Point mutations in a minibinder against an HNH endonuclease motif protein

The target was an HNH endonuclease signature motif containing protein from Actinomycetes.

Target sequence: MRPKSYFTKRSSVDPDGCWIWGRCLDRSGYGRMTVHGIGKLAHRCAYESFVGPIPDGMTVDHTCFKPACINPDHLRILSLSSNAAAQRSALTTHCIHGHEFTPENTYIKPGFRNGKRQCRICQRAAVARYKERNSA

Starting binder sequence: SIDFERLYEEIFPVAEEEFTREWYRRGGRGEEALEEAVEEFQYDFDDPFMEFRMDYEEWARRN

The two are predicted to dock like this:
């Protein structure tokens, strides 16, 4: 079990109080770490360090909808089947960066990818990054 | 495919020995202090090891 300082040194606190893992993230956005060469999920290891052991057959879920968050106050224990349902629900209500798909934050481009939802916050951030990079 | 647990067991002891030698050379003393220093070193070693593992797995999936 890693000490609490291990996790606080390897994360940064965002405006929502999330502790965003500052090392490797997998393709789904979950923090990755290793213990003696054994691959581990950072948020599970943080839960074990700050809260306690995770019972067999249980997973740790994010209440903040940010997979890179390791803040124990944003983590809860779920069964494997309950976690799969929560994951599907989060994907139907939030974008991959954790922004809620409210009516005002949802854009559907006609004729594009069968009208899949796009997050306006993410689009604005991408446009801002493009404009900043090409400030002419 | 690579057995990353076995790879770790092969390379970490070499890195630990080098770290320990340097730690003593810089004036480190005491078994308890060495154990604490090695723990911190191992935490810092594990970060790039995980990064390397993930880079390799991504490369292997594409090739």
């Amino acid at each position: 079990m890693r000490p609490k300082s291990y996790f606080t040194k390897r994360s940064s606190v965002d405006p929502d109080g999330c502790w965003i893992w500052g090392r490797c993230l997998d393709r789904s956005g979950y923090g990755r770490m290793t213990v003696h060469g054994i691959g581990k999920l950072a948020h599970r290891c943080a839960y074990e360090s700050f809260v306690g052991p995770i019972p067999d057959g249980m997973t740790v879920d994010h209440t903040c909808f940010k997979p890179a968050c390791i803040n124990p106050d944003h983590l809860r224990i779920l069964s494997l089947s309950s976690n799969a349902a929560a994951q599907r629900s989060a994907l139907t209500t939030h974008c991959i960066h954790g922004h809620e798909f409210t009516p005002e934050n949802t854009y559907i481009k006609p004729g594009f990818r069968n009208g899949k939802r796009q997050c306006r916050i993410c689009q604005r951030a991408a446009v801002a990054r493009y404009k900043e990079r090409n400030s002419a | 495919s690579i057995d990353f647990e076995r790879l770790y067991e092969e390379i970490f002891p070499v890195a630990e020995e080098e770290f320990t030698r340097e730690w003593y050379r810089r004036g480190g003393r005491g078994e308890e202090a060495l154990e604490e220093a090695v723990e911190e070193f191992q935490y810092d070693f594990d970060d790039p090891f995980m990064e390397f593992r993930m880079d390799y797995e991504e490369w292997a999936r594409r090739n």

Every structure and binding effect described here was computed rather than measured.

The first trial, R53->K, changed a residue of the binder's second helix that hydrogen-bonded to the backbone of target G37. Predicted binding was preserved, and the starting design remained the baseline, the best design so far. Lysine made no lasting target contact, suggesting that the hydrogen bond had contributed little.

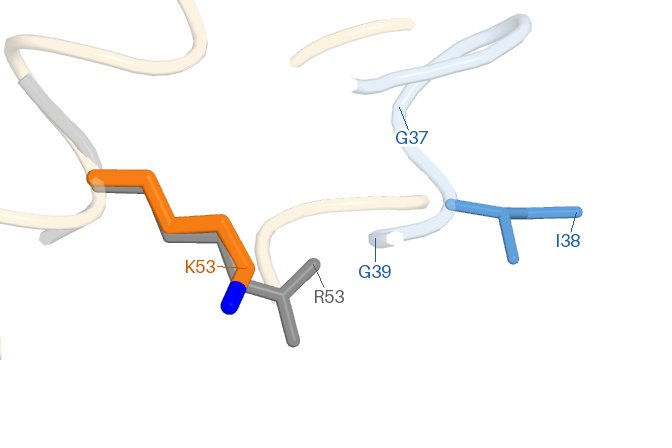
R53->K near target G37, I38 and G39, with the old side chain gray, the new one orange and target residues blue. Dashes in these pictures mark polar contacts in a single prediction; the text follows the consensus of the predictions, so the two can differ.

F4->P replaced a first-helix phenylalanine that only grazed target G37. Modelling suggested that this severely hindered recognition, and it was discarded. No reliable binding pose emerged. So slight a contact hardly explained the loss, although the ring may have supported the binder's own fold.

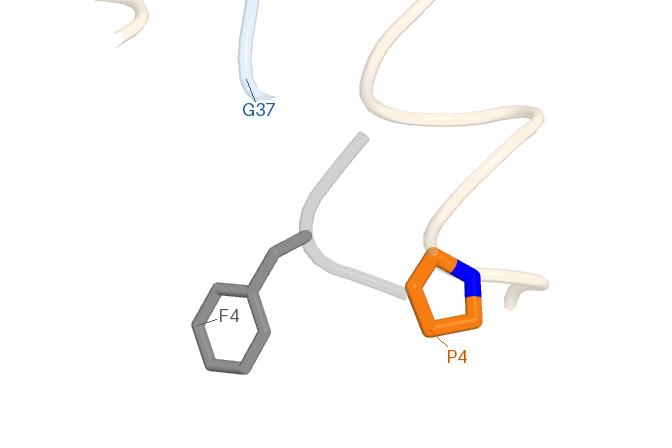
F4->P, overlaid on the earlier pose, near target G37.

D47->Q altered an aspartate that lay against target R10 and R23 and formed salt bridges with both. The computed verdict was strongly detrimental, so D47 stayed. The variant could not be placed with confidence, probably because a neutral amide could not replace the charge between the arginines.

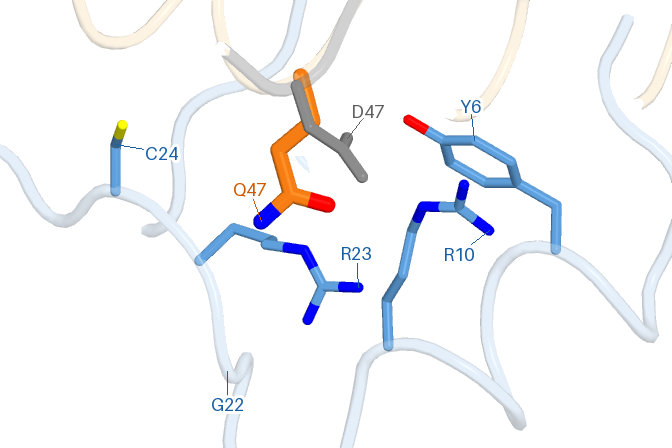
D47->Q, overlaid on the earlier pose, near target R10 and R23.

The binder was next altered by M54->Y, where methionine nestled against target C24, D26 and R32. Its predicted grip was greatly loosened, and the baseline stood. The pose became uncertain, perhaps because a rigid ring could not fit where a flexible chain had.

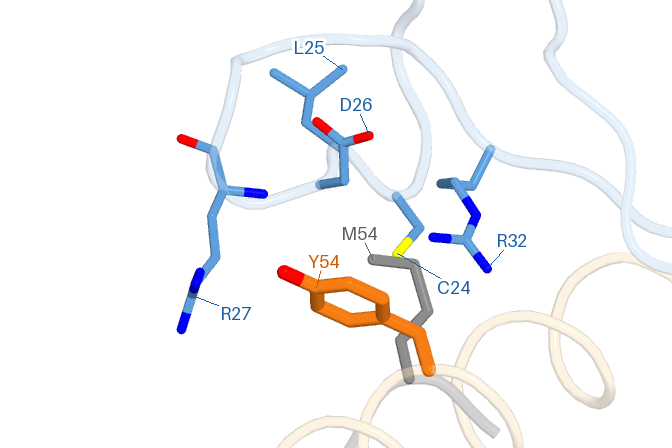
M54->Y near target C24, D26 and R32.

D46->E lengthened an acidic side chain that formed a salt bridge with target R2 and touched target T34. The prediction was an improvement, and the variant became the baseline. Glutamate kept both contacts and added a hydrogen bond to the backbone of target H36, which its extra methylene presumably brought within reach.

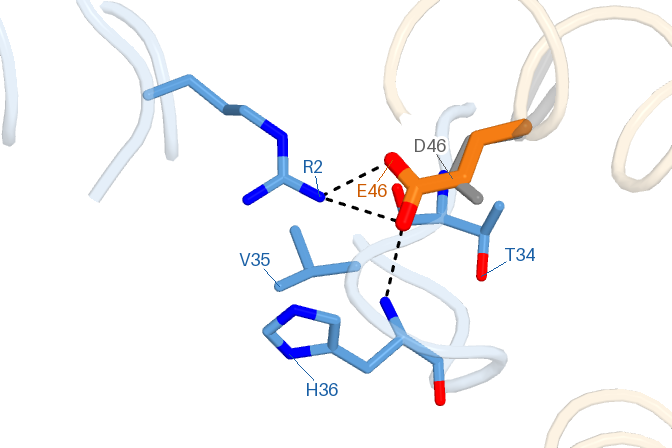
D46->E near target R2, T34 and H36.

Y8->H exchanged the first-helix ring that rested on target H36 and G37. Predicted binding deteriorated, and tyrosine was retained. Histidine touched the same residues, while binder E46 gained contacts with target T34 and V35, and binder F49 with target T34. These contacts did not explain the decline, though the smaller, more polar ring may have packed less well.

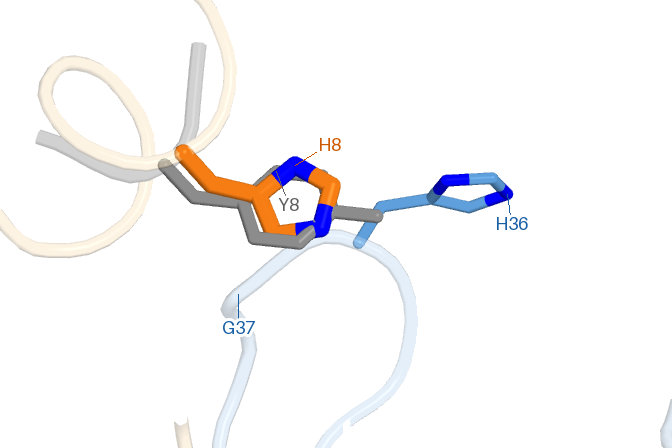
Y8->H near target H36 and G37.

Y43->L replaced a tyrosine that lay against target R2, P3 and Y6 and whose backbone hydrogen-bonded to target R10. Modelled binding was severely impaired, and the mutation was dropped. Leucine kept the packing partners but lost the hydrogen bond, and binder D44 lost a salt bridge with target K9. New contacts at binder E46 and M50 did not compensate. The broad ring probably helped seat this part of the helix.

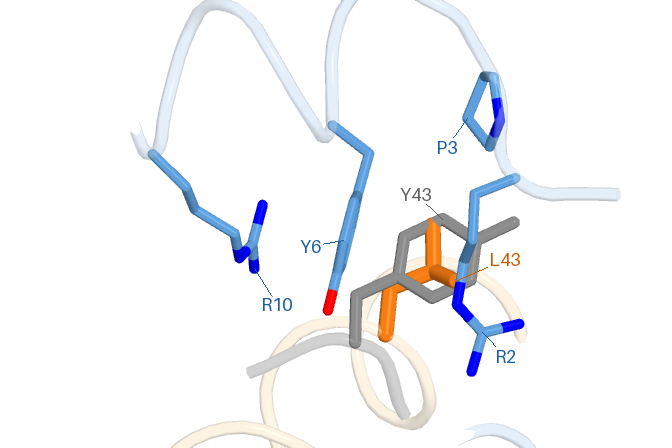
Y43->L near target R2, P3, Y6 and R10.

S1->G changed the binder's N-terminal residue, which had no persistent target contact. The model suggested that recognition was unaffected, and serine stayed. Glycine likewise found no partner, as might be expected at a free chain end.

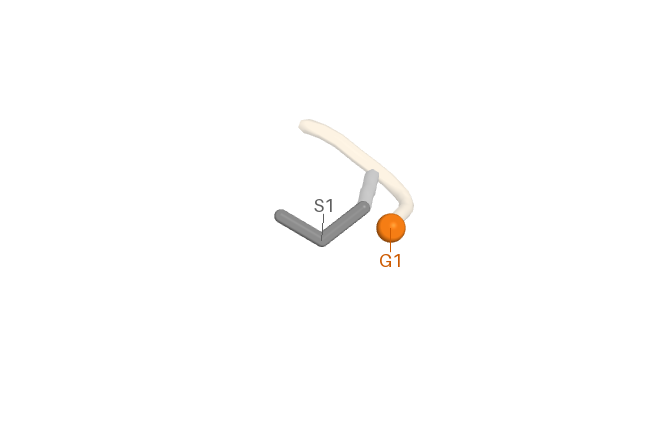
S1->G, with no target residue near enough to draw.

D47->Q was then tried on the baseline carrying E46, where D47 still paired with target R10 and R23. The computed verdict was again strongly detrimental, and the mutation was rejected. No dependable pose was found, suggesting that the added hydrogen bond next door could not offset the missing charge.

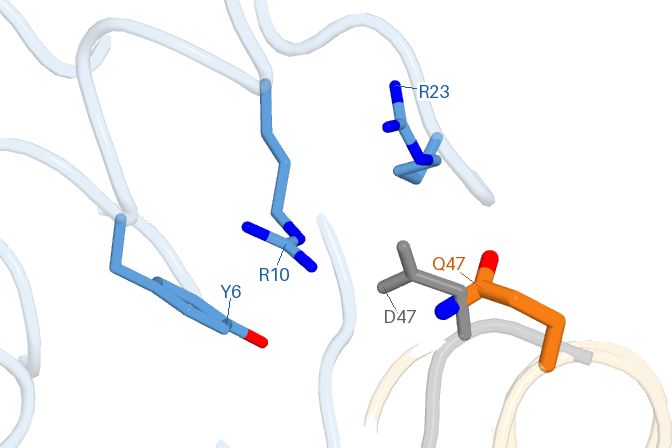
D47->Q, overlaid on the earlier pose, near target Y6, R10 and R23.

R53->F put an aromatic ring in place of the arginine bonded to the backbone of target G37. The binder's modelled grip was sharply loosened, and the baseline was unchanged. Its placement became unreliable. Since lysine had given up the same bond harmlessly, the ring's rigid bulk was the likelier cause.

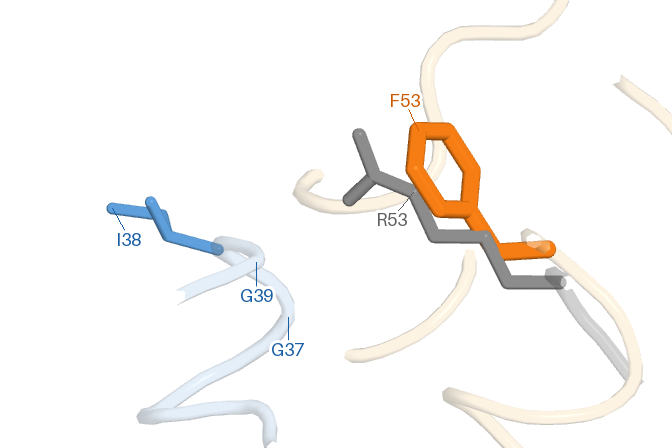
R53->F near target G37, I38 and G39.

R53->M exchanged that same arginine, with its hydrogen bond to target G37, for an uncharged side chain. An improvement in binding was predicted, and M53 joined E46 in the baseline. Methionine settled against target T34 and G37. It apparently combined a flexibility that phenylalanine lacked with a nonpolar tip that lysine lacked.

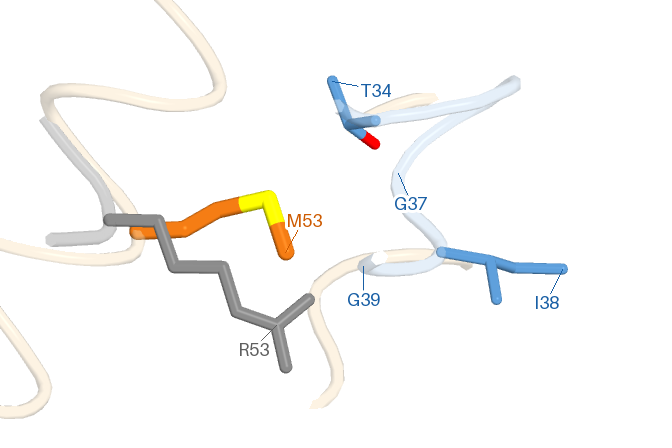
R53->M near target T34, G37, I38 and G39.

Q42->S shortened a residue that hydrogen-bonded to target H36. Predicted binding deteriorated greatly, so glutamine was kept. The complex had no well-defined arrangement, plausibly because serine, although polar, was too short to reach the histidine.

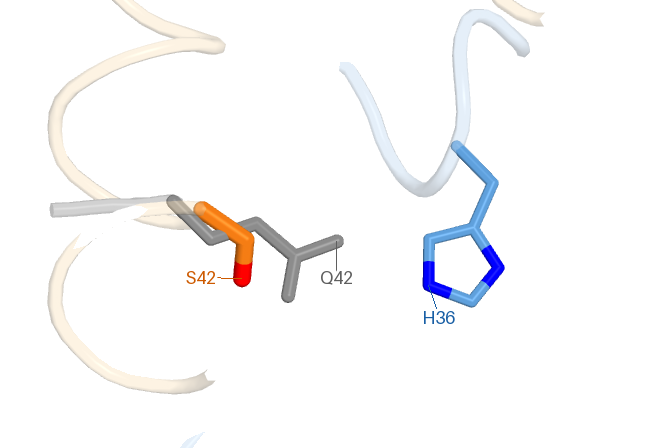
Q42->S near target H36.

Y8->T removed the ring lying on target H36 and G37. Computed binding was heavily impaired, and tyrosine again remained. No trustworthy pose resulted. Together with the milder loss for histidine, this suggested a need for a large aromatic surface, though threonine's low helix propensity may also have mattered.

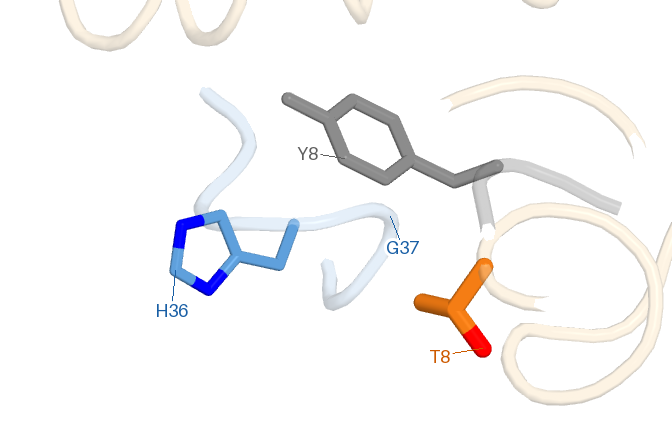
Y8->T, overlaid on the earlier pose, near target H36 and G37.

E51->L replaced a glutamate that leaned on target C24. The model suggested that this greatly hindered recognition, and it was set aside. The binder could no longer be positioned reliably. The original contact alone did not explain this, but the negative charge may have suited the arginine-rich target surface.

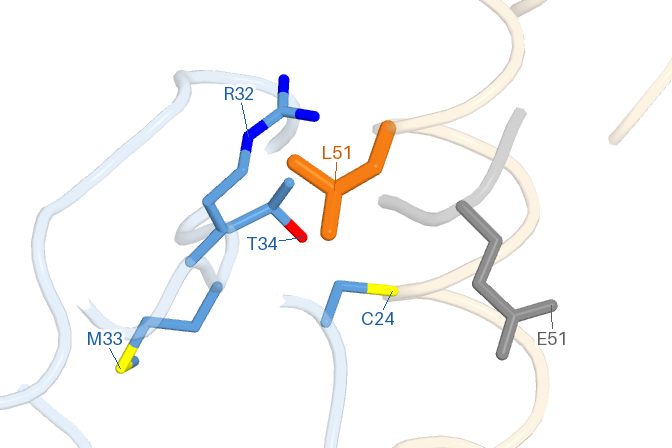
E51->L near target C24, R32, M33 and T34.

E5->P changed a first-helix glutamate that touched target I38. The computed verdict was beneficial, and P5 entered the baseline. Proline contacted target G37 as well as I38. Its compact nonpolar ring probably fitted this patch, and proline is often tolerated near the start of a helix.

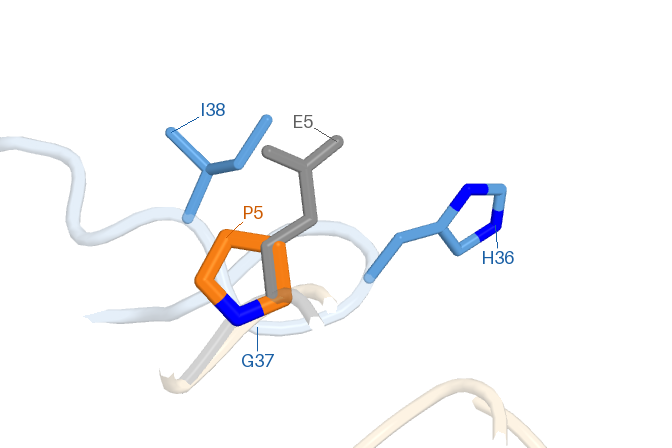
E5->P near target H36, G37 and I38.

The binder was then altered by T20->I, at a first-helix position without regular target contact. Its predicted grip was essentially kept as it was, and threonine stayed. Isoleucine did not engage the target either, presumably being too distant.

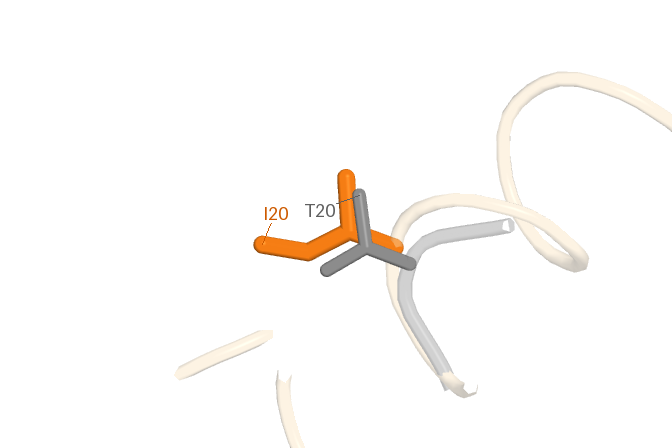
T20->I, with no target residue near enough to draw.

E39->Q neutralized a second-helix glutamate that had no stable partner on the target. The prediction was little change, and the baseline was retained. Glutamine was equally unengaged, suggesting that this charge lay too far from the interface to matter.

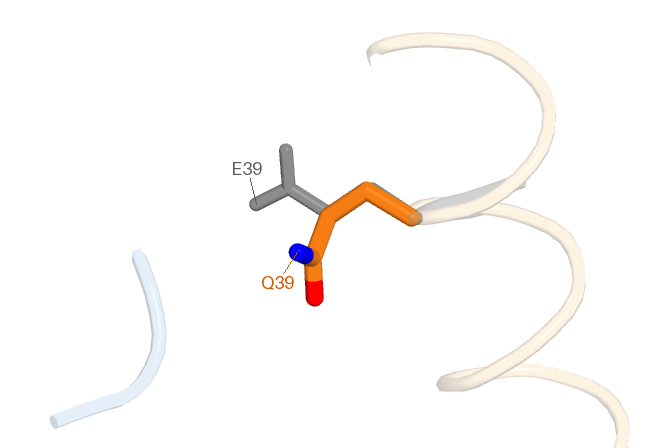
E39->Q, with no target residue near enough to draw.

The best design overall carried E5->P, D46->E and R53->M. It was predicted to bind far better than the starting design, with a confidently modelled interface.

Final binder sequence: SIDFPRLYEEIFPVAEEEFTREWYRRGGRGEEALEEAVEEFQYDFEDPFMEFMMDYEEWARRN

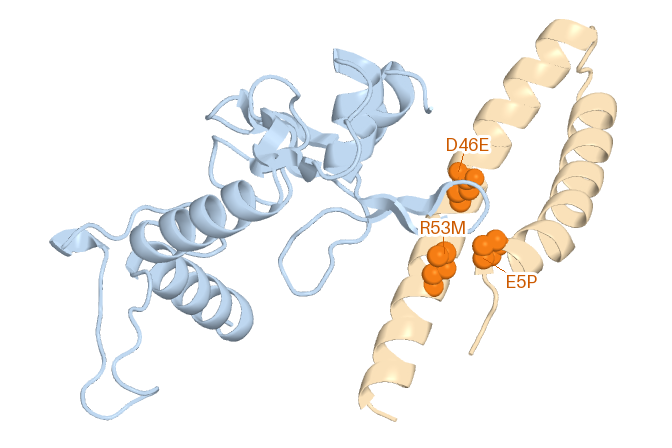
The final complex, with the target pale blue, the binder pale orange and side chains differing from the start as orange spheres.

The predictions favored a binder that presented an acidic helix to the target's basic residues. Binder D47 bridged target R10 and R23, while glutamate at binder position 46 reached both target R2 and the H36 backbone. Binder E51 was preferred over leucine beside target C24. Further salt bridges, not tested by mutation, joined binder E40 to target K9, binder D44 to target K9 and R10, and binder E57 to target R32.

Around these charges, shape appeared decisive. The predictions favored flexible methionines at binder positions 53 and 54, and tyrosine at 43 against target R2, P3 and Y6. The target's H36 to I38 segment was best met by binder proline at 5, tyrosine at 8 and a long hydrogen-bonding glutamine at 42. The predictions argued against neutralizing binder D47, placing aromatic rings at 53 or 54, shrinking residues 8, 42 or 43, and putting proline at 4. Mutations at binder positions 1, 20 and 39, away from the target, offered no predicted gain.